# Side-chain variation in a minibinder against an excisionase-family domain

## The starting interface

The starting design is a helical minibinder of 93 residues that lays its second and third helices against a bacterial DNA binding domain of the excisionase family.

Target sequence: MFDCYDTLITPEEVADMLGCGMNTTYKLLKSGKIKAMRIGQSWRIPKRAVQEYIIQESHLKSVGW

Starting binder sequence: GKKMRSKRFFRLAKEFAKILRELGEAFIPLAELLLEQVAKAEDNLEELRQVVLDAKDFMKFFEENARGKKKKYVRRLVKLAEEMLEEVKKAMQ

Modelled complex:
């Protein structure tokens, strides 16, 4: 279980970290590619989840099956 | 499989990792993972090719979606990955 006390950030901060626009960022959040919590209309994203998205979606770390 | 012997390939890989670290803190683990995967795959050119293709495909997503000053960094990363693939293709011939 990863550390759930990592800093929680906003979708705007995710967009800045990734260097992409807000439309792309919301698509990644809604699709579940970036693991986040949605509370009403608000997104709460652990900063670590952005790093995990990058690693997972790069496919460089082979996923054993 | 054949071993990658091109000094240029490895210099390109190090530059790729360097630019990833400059892109932002979120990309630092990816830079380290890339270098680890390149090292693990250096004695199997087909595996090495796939590592570079995966990296390129991921960066092309950001190239299409990047904005602001980070867009130039992402374009450079895509270009580096393309050059690395050419080195692999040469080594496979």
């Amino acid at each position: 279980m990863f550390d759930c006390y990592d800093t929680l950030i906003t979708p705007e901060e995710v967009a800045d970290m990734l260097g992409c626009g807000m439309n792309t960022t919301y698509k990644l959040l809604k699709s579940g590619k970036i693991k986040a919590m949605r509370i009403g209309q608000s997104w709460r994203i652990p900063k670590r989840a952005v790093q995990e998205y990058i690693i997972q979606e790069s496919h460089l770390k082979s996923v054993g099956w | 499989g054949k071993k990658m012997r091109s000094k240029r390939f490895f210099r390109l890989a190090k530059e790729f990792a360097k630019i990833l670290r400059e892109l932002g803190e979120a990309f630092i683990p990816l830079a380290e993972l890339l270098l680890e995967q390149v090292a693990k795959a250096e004695d199997n050119l087909e595996e090495l090719r796939q590592v570079v293709l995966d990296a390129k495909d991921f960066m092309k997503f950001f190239e299409e979606n990047a904005r602001g000053k980070k867009k130039k960094y992402v374009r450079r990363l895509v270009k580096l990955a393309e050059e690395m693939l050419e080195e692999v293709k040469k080594a496979m011939q």

On binder helix 2, Phe27, Pro29, Leu30, Leu33 and Leu34 cover a hydrophobic surface formed by target Leu18, Ile54, Ile55 and Leu60. Helix 3 sets binder Phe58 against target Ile54, Glu57 and Ser58, while binder Asn65, Arg67 and Lys70 form hydrogen bonds along the target stretch from Asp16 to Thr24. All structures and binding outcomes here are computational predictions, not measurements. Each design is made from, and compared with, the best design so far.

## The hydrophobic surface and its neighbouring loops

With glutamate 25 to glutamine and phenylalanine 61 to valine, the binder's predicted hold on the target loosens. Binder Glu25 originally grazes target Lys47 and Gln51, and binder Phe61 rests on target Thr24 and Leu28. The mutant cannot be placed reliably on the target, so no new contacts are available to explain the decline, and the starting design stands.

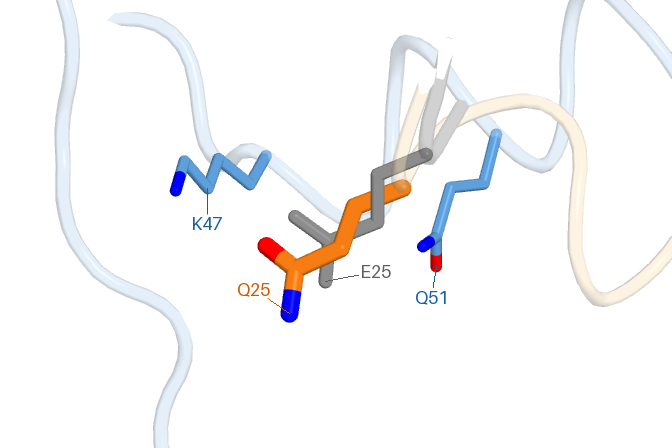
Binder glutamate 25 (gray) to glutamine (orange), with target Lys47 and Gln51 in blue. Here and below, any dashes link polar atoms that lie close in one sampled model; the text goes by what most predictions agree on, which may be fewer bonds.

The computed verdict on phenylalanine 27 to tryptophan is greatly improved binding. Both rings lie against target Leu18 and Ile54, but tryptophan adds a hydrogen bond to the backbone of target Met17. The indole probably suits this site because it combines a broad nonpolar face with an NH donor. Trp27 is carried forward.

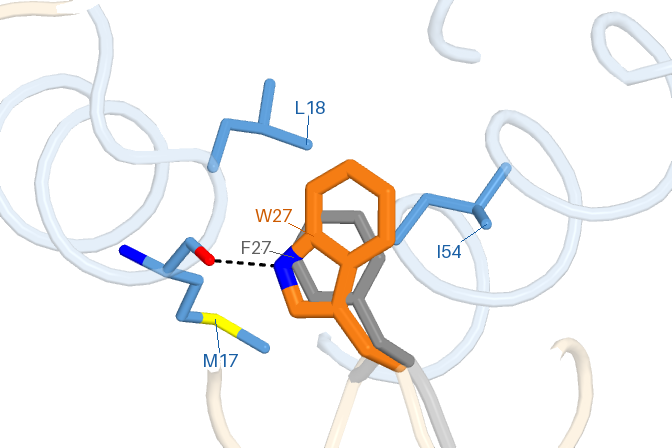
Binder phenylalanine 27 to tryptophan, beside target Met17, Leu18 and Ile54.

Glutamate 47 to asparagine and aspartate 54 to asparagine are evaluated together, and the predicted effect is favorable. Binder Asn47 meets target Val63, whereas the glutamate had no stable partner. Binder Asn54 turns a glancing contact into packing against target His59 and a hydrogen bond to its backbone. Binder Gln50 and Val51 also reach target Val63, and binder Gln37 bonds to the backbone of target Leu60. Removing negative charge may let this target segment settle closer, though neither mutation can be credited alone. Both are kept.

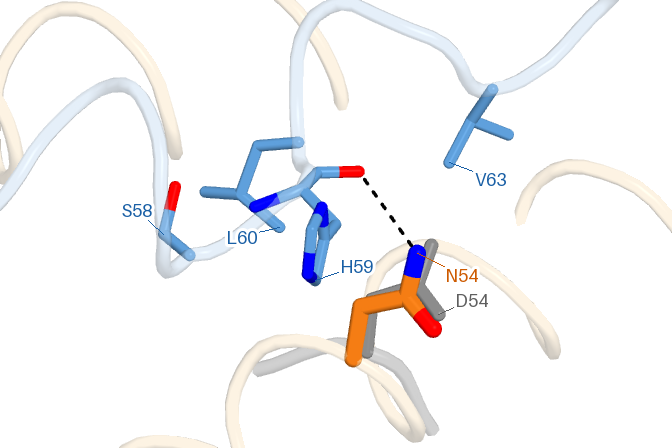
Binder aspartate 54 to asparagine, with target Ser58, His59, Leu60 and Val63.

Tryptophan 27 to phenylalanine with lysine 70 to arginine is a predicted regression from the best design so far. Binder position 27 loses its bond to target Met17, and binder Arg70 bonds to the target backbone at Leu18 instead of Asp16 and Met17. The earlier isolated mutation at position 27 makes the missing indole the likelier cause.

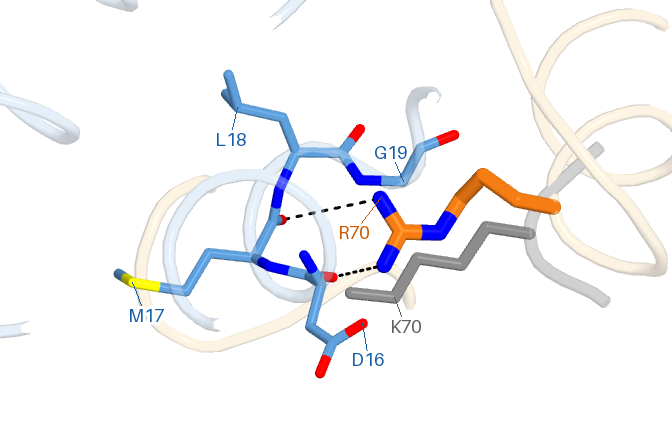
Binder lysine 70 to arginine, near target Asp16, Met17, Leu18 and Gly19.

With tryptophan 27 to leucine and asparagine 47 to glutamine, the modelled hold loosens sharply. Binder Leu27 retains target Ile54 but loses Met17 and Leu18, as might be expected of a smaller side chain lacking a donor. Binder Gln47 shifts from target Val63 to Gly64, and binder Gln37 loses its bond to target Leu60, so both sites may contribute.

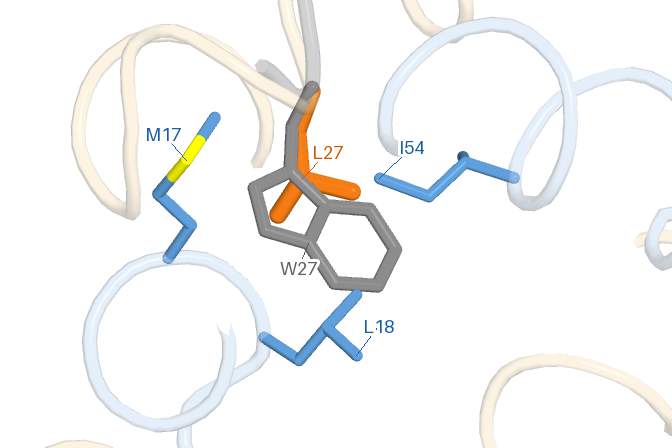
Binder tryptophan 27 to leucine, with target Met17, Leu18 and Ile54.

For alanine 41 to histidine, the verdict is that predicted binding holds about steady. Binder His41 reaches target Val63, where alanine made no lasting contact, but the bond from binder Gln37 to target Leu60 disappears. The two changes may offset each other, and the mutation is not kept.

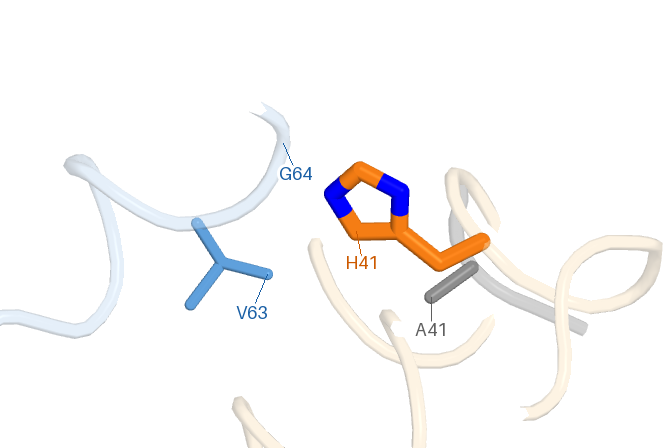
Binder alanine 41 to histidine, near target Val63 and Gly64.

Alanine 26 to phenylalanine with lysine 70 to isoleucine is judged unfavorable for predicted binding. Binder Phe26 keeps target Met17 and adds Lys47 and Gln51, while binder Ile70 stays on target Gly19 without the lysine's hydrogen bonds. Binder Pro29 and Leu30 lose target Ile55 and Leu60 respectively, suggesting that the larger ring displaces helix 2.

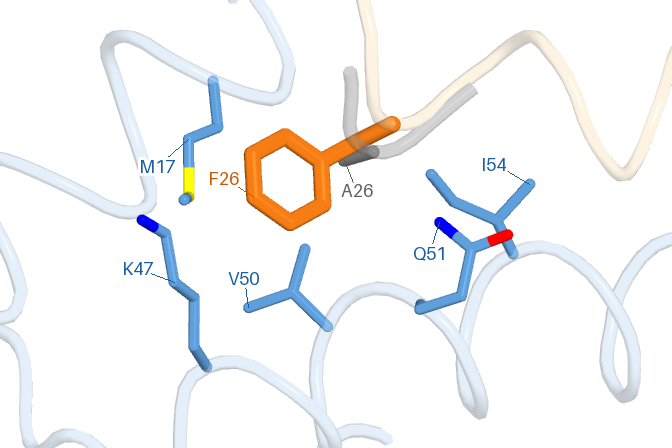
Binder alanine 26 to phenylalanine, among target Met17, Lys47 and Gln51.

Valine 51 to isoleucine with lysine 70 to alanine brings essentially no predicted change from the best design so far. Binder Ile51 touches target Trp65 as well as Val63. Binder Ala70 remains against target Gly19 but gives up the bonds to Asp16 and Met17. Either those bonds matter little or the added packing compensates; neither mutation is retained.

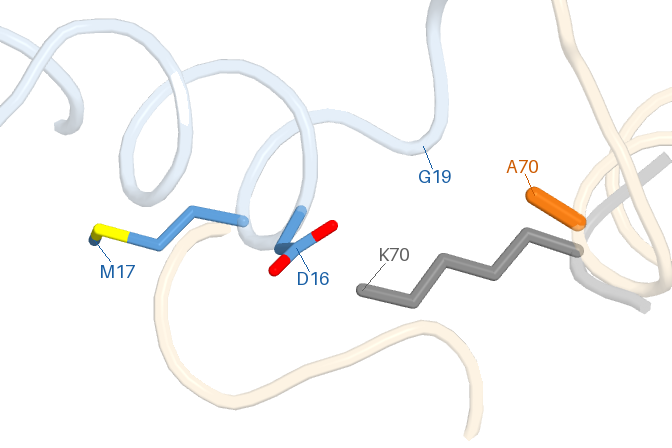
Binder lysine 70 to alanine, beside target Asp16, Met17 and Gly19.

## The aromatic face of helix 3 and the interface rim

With phenylalanine 58 to histidine, the binder's expected grip weakens. Binder His58 keeps target Ile54, Glu57 and Ser58 and bonds to the Ile54 backbone, but loses target Tyr53. Elsewhere the binder gains contact with target Trp65 and sheds some with Leu60 and Thr24. The new hydrogen bond apparently cannot repay the loss of a larger, nonpolar ring.

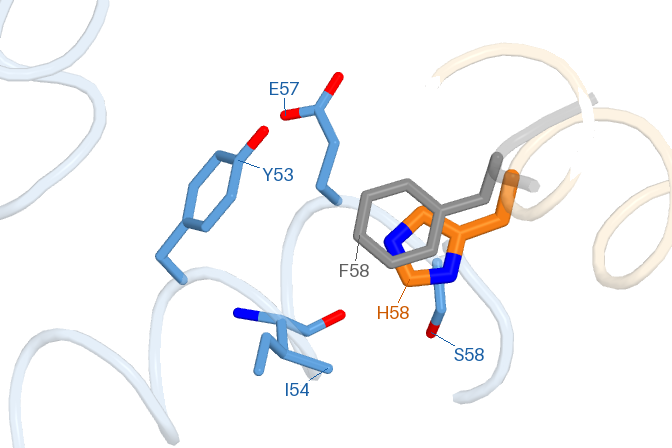
Binder phenylalanine 58 to histidine, with target Tyr53, Ile54, Glu57 and Ser58.

The computed verdict on glutamate 25 to proline is roughly steady binding. Either binder residue only brushes target Gln51, which may explain why even proline, usually disruptive in a helix, makes so little difference. Glu25 stays.

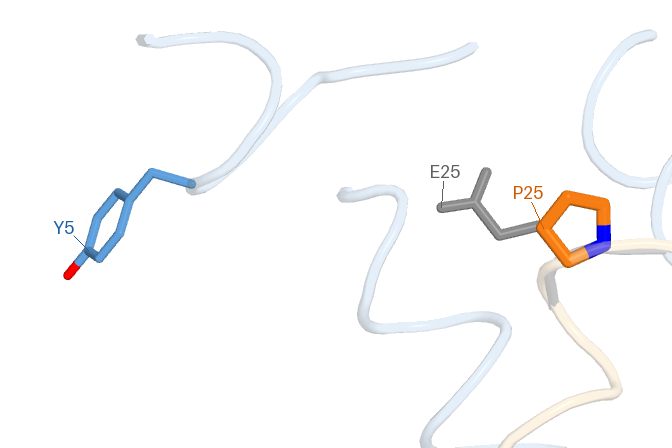
Binder glutamate 25 to proline, shown with target Tyr5.

Evaluated as a pair, phenylalanine 62 to methionine and valine 74 to phenylalanine are predicted to favor binding. Binder Met62 keeps target Leu18 but loses Tyr53, and binder Phe74 lightly touches target Leu18 and Gly19, which valine did not engage. Binder Leu30 gains target Ser58, while binder Phe61 leaves target Thr24. These contacts do not clearly explain the gain, although a flexible methionine and a larger residue on helix 4 may pack better together. Both mutations are carried forward.

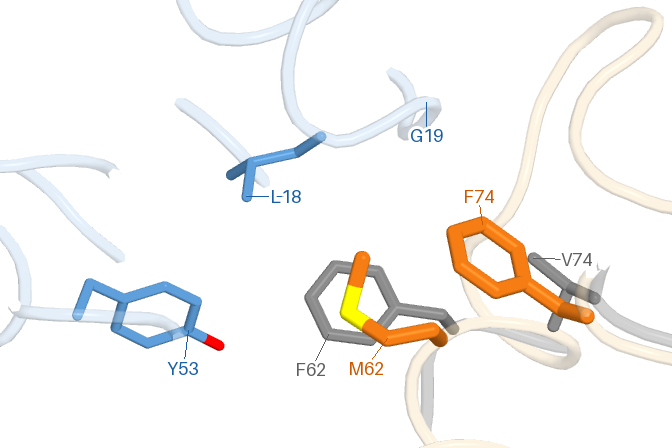
Binder phenylalanine 62 to methionine and valine 74 to phenylalanine, around target Leu18, Gly19 and Tyr53.

## Helix 3 and the target's C-terminal segment

Valine 51 to leucine is predicted to be about level with the best design so far. Binder Leu51 adds target Leu60 to the existing contact with Val63. Valine seems to supply enough nonpolar surface already, and it remains.

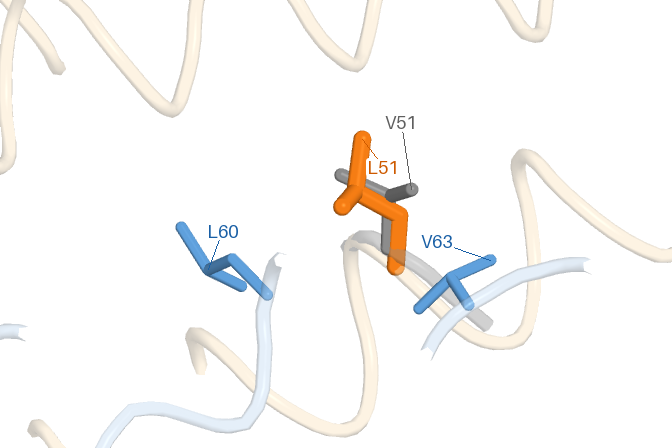
Binder valine 51 to leucine, beside target Leu60 and Val63.

With glutamate 25 to proline and valine 51 to isoleucine, the modelled hold is essentially unchanged. Binder Pro25 skims target Gln51 and loses a faint contact with Lys47, while binder Ile51 sits on target Val63 as valine does. Both positions again appear tolerant, and neither mutation is adopted.

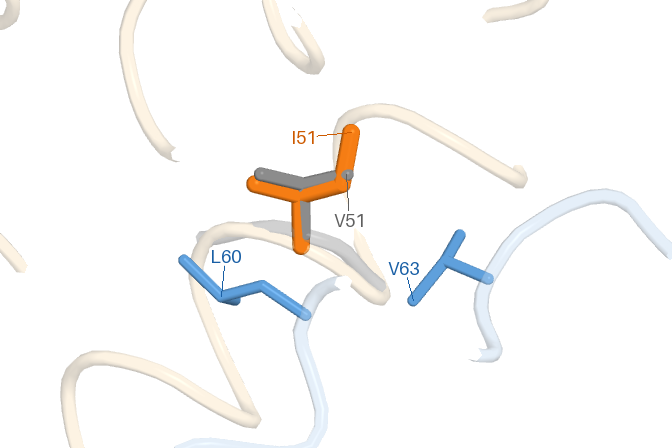
Binder valine 51 to isoleucine, beside target Leu60 and Val63.

For asparagine 54 to tyrosine, the predicted verdict is little change in binding. Binder Tyr54 loses the bond to the backbone of target His59 but lies against both His59 and Val63. The ring's packing may make up for that bond and for contacts lost by binder Leu30 and Phe58. Asn54 is retained.

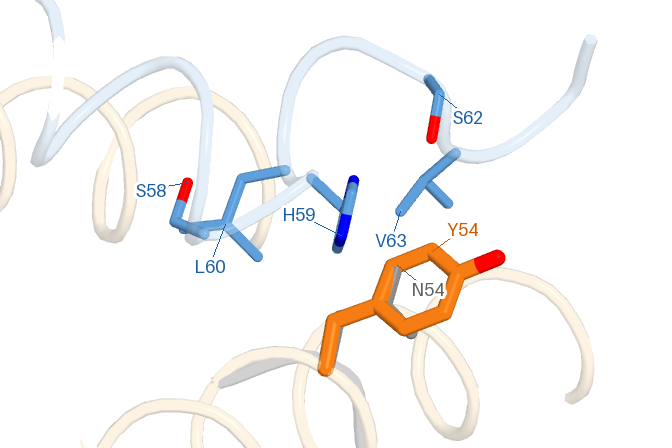
Binder asparagine 54 to tyrosine, with target His59, Leu60 and Val63.

When asparagine 54 to tyrosine is evaluated with lysine 70 to alanine, the computed effect is neutral. Binder Tyr54 again covers target His59 and Val63, and binder Ala70 keeps only target Gly19. A new salt bridge between binder Arg67 and target Asp16 may help replace the lysine's hydrogen bonds. The pair is not carried forward.

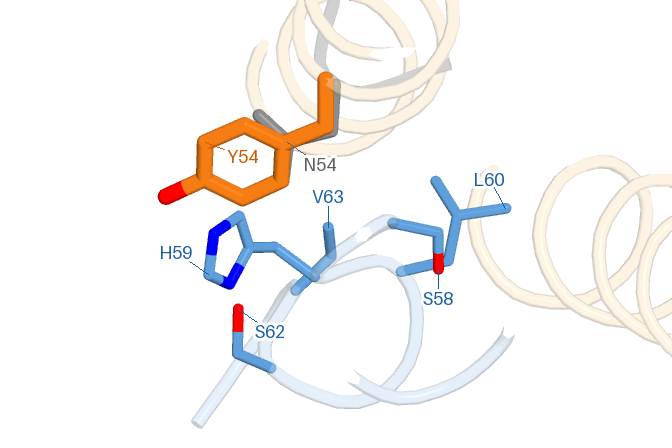
Binder asparagine 54 to tyrosine, near target Ser58, His59, Ser62 and Val63.

## Helix 2 along the hydrophobic surface

Alanine 26 to tryptophan with asparagine 54 to isoleucine falls behind the best design so far in predicted binding. Binder Trp26 adds target Lys47 to Met17, and binder Ile54 touches target His59 and Leu60 without a hydrogen bond. Although the binder gains target Trp65, its Leu30 and Gln37 stop packing against target Leu60. Bulk at position 26 may again shift helix 2, but its effect is not isolated.

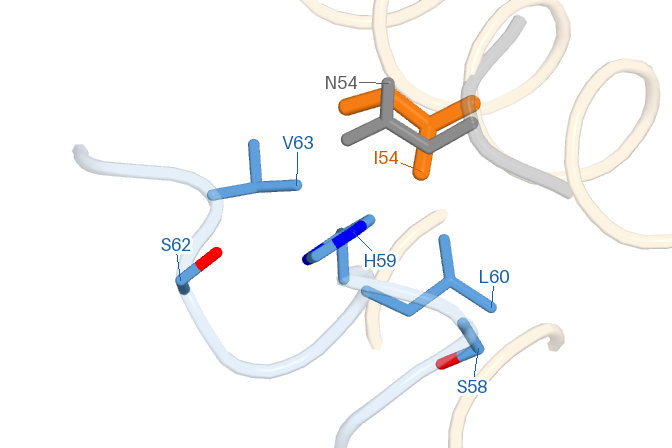
Binder asparagine 54 to isoleucine, with target His59, Leu60 and Val63.

With tryptophan 27 to isoleucine, the predicted hold slackens. Binder Ile27 merely grazes target Met17 and Ile54, losing the hydrogen bond and the contact with target Leu18. Binder Pro29 and Leu30 lose contacts too, which suggests that the indole helps seat the adjoining helical turn.

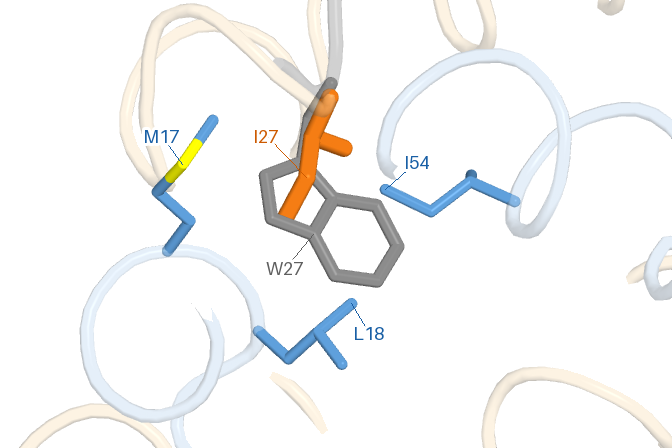
Binder tryptophan 27 to isoleucine, beside target Met17, Leu18 and Ile54.

The computed verdict on leucine 33 to glutamine with glutamine 50 to valine is much weaker binding. Binder Gln33 still meets target Ile55, Leu60 and Lys61, whereas binder Val50 loses target Val63. Placing a polar amide among largely nonpolar neighbours is probably costly even when contacts persist, though the loss at position 50 may share the responsibility.

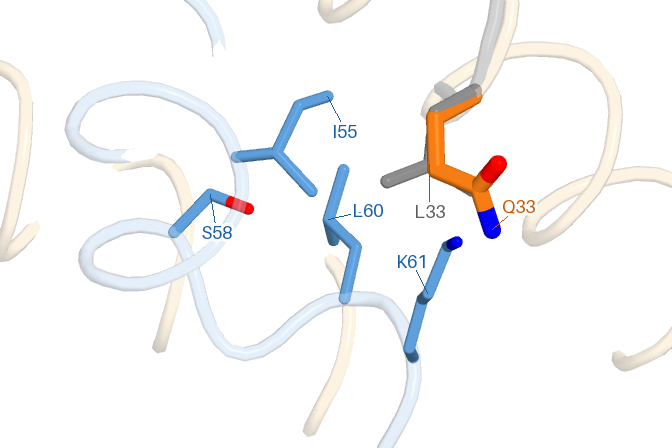
Binder leucine 33 to glutamine, among target Ile55, Ser58, Leu60 and Lys61.

Proline 29 to alanine with leucine 34 to phenylalanine is judged neutral for predicted binding. Binder Ala29 keeps target Gln51 but loses Ile55, and binder Phe34 rests on target Leu60 as leucine does. These sites appear to accept other nonpolar residues, and neither mutation is kept.

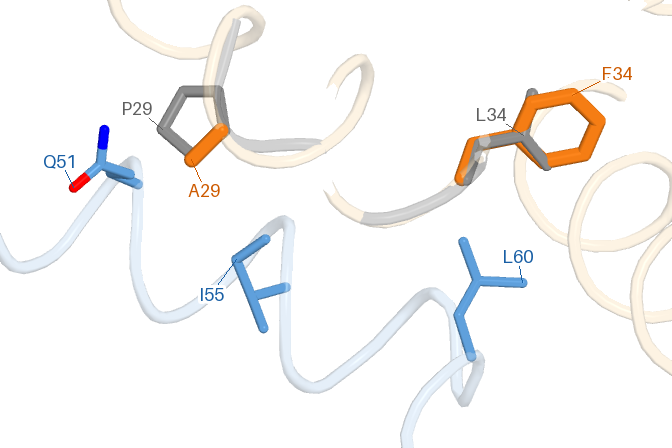
Binder proline 29 to alanine and leucine 34 to phenylalanine, with target Gln51, Ile55 and Leu60.

## The interface as a whole

The best design overall carries Trp27, Asn47, Asn54, Met62 and Phe74, and is predicted to bind far better than the start, with a confidently modelled interface.

Its sequence is: GKKMRSKRFFRLAKEFAKILRELGEAWIPLAELLLEQVAKAEDNLENLRQVVLNAKDFMKFMEENARGKKKKYFRRLVKLAEEMLEEVKKAMQ

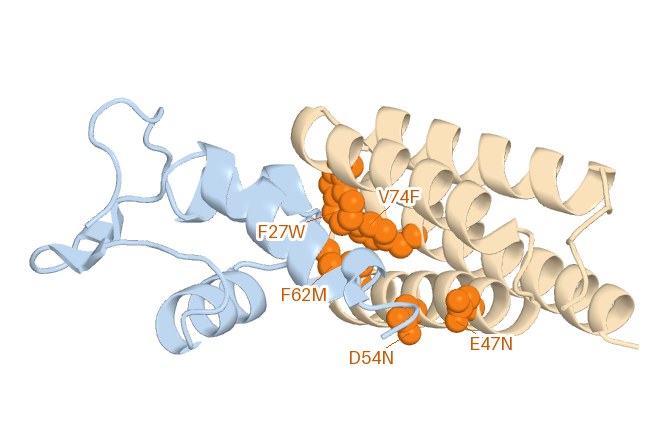
The final complex, with the target pale blue, the binder pale orange and side chains that differ from the start as orange spheres.

The predictions favor a binder that covers target Leu18, Ile54, Ile55 and Leu60 with nonpolar side chains and hydrogen bonds to the nearby backbone. The clearest preferences are for tryptophan at binder position 27, which does both, and phenylalanine over histidine at 58. Binder Leu30 and Leu33 continue this face. Asparagines at binder positions 47 and 54 are favored as a pair over acidic residues facing the target's C-terminal segment, as is binder Met62 with Phe74 near target Leu18.

Binder positions 25, 29, 34, 41 and 51 appear more permissive, as do tyrosine at 54 and, in the pairs tried, alanine at 70. The predictions argue against smaller residues at 27 and, less certainly because the mutations come in pairs, against a polar residue at 33 or a bulky ring at 26. An added contact offers little predicted benefit in itself, particularly when helix 2 gives up part of its hold on the hydrophobic surface.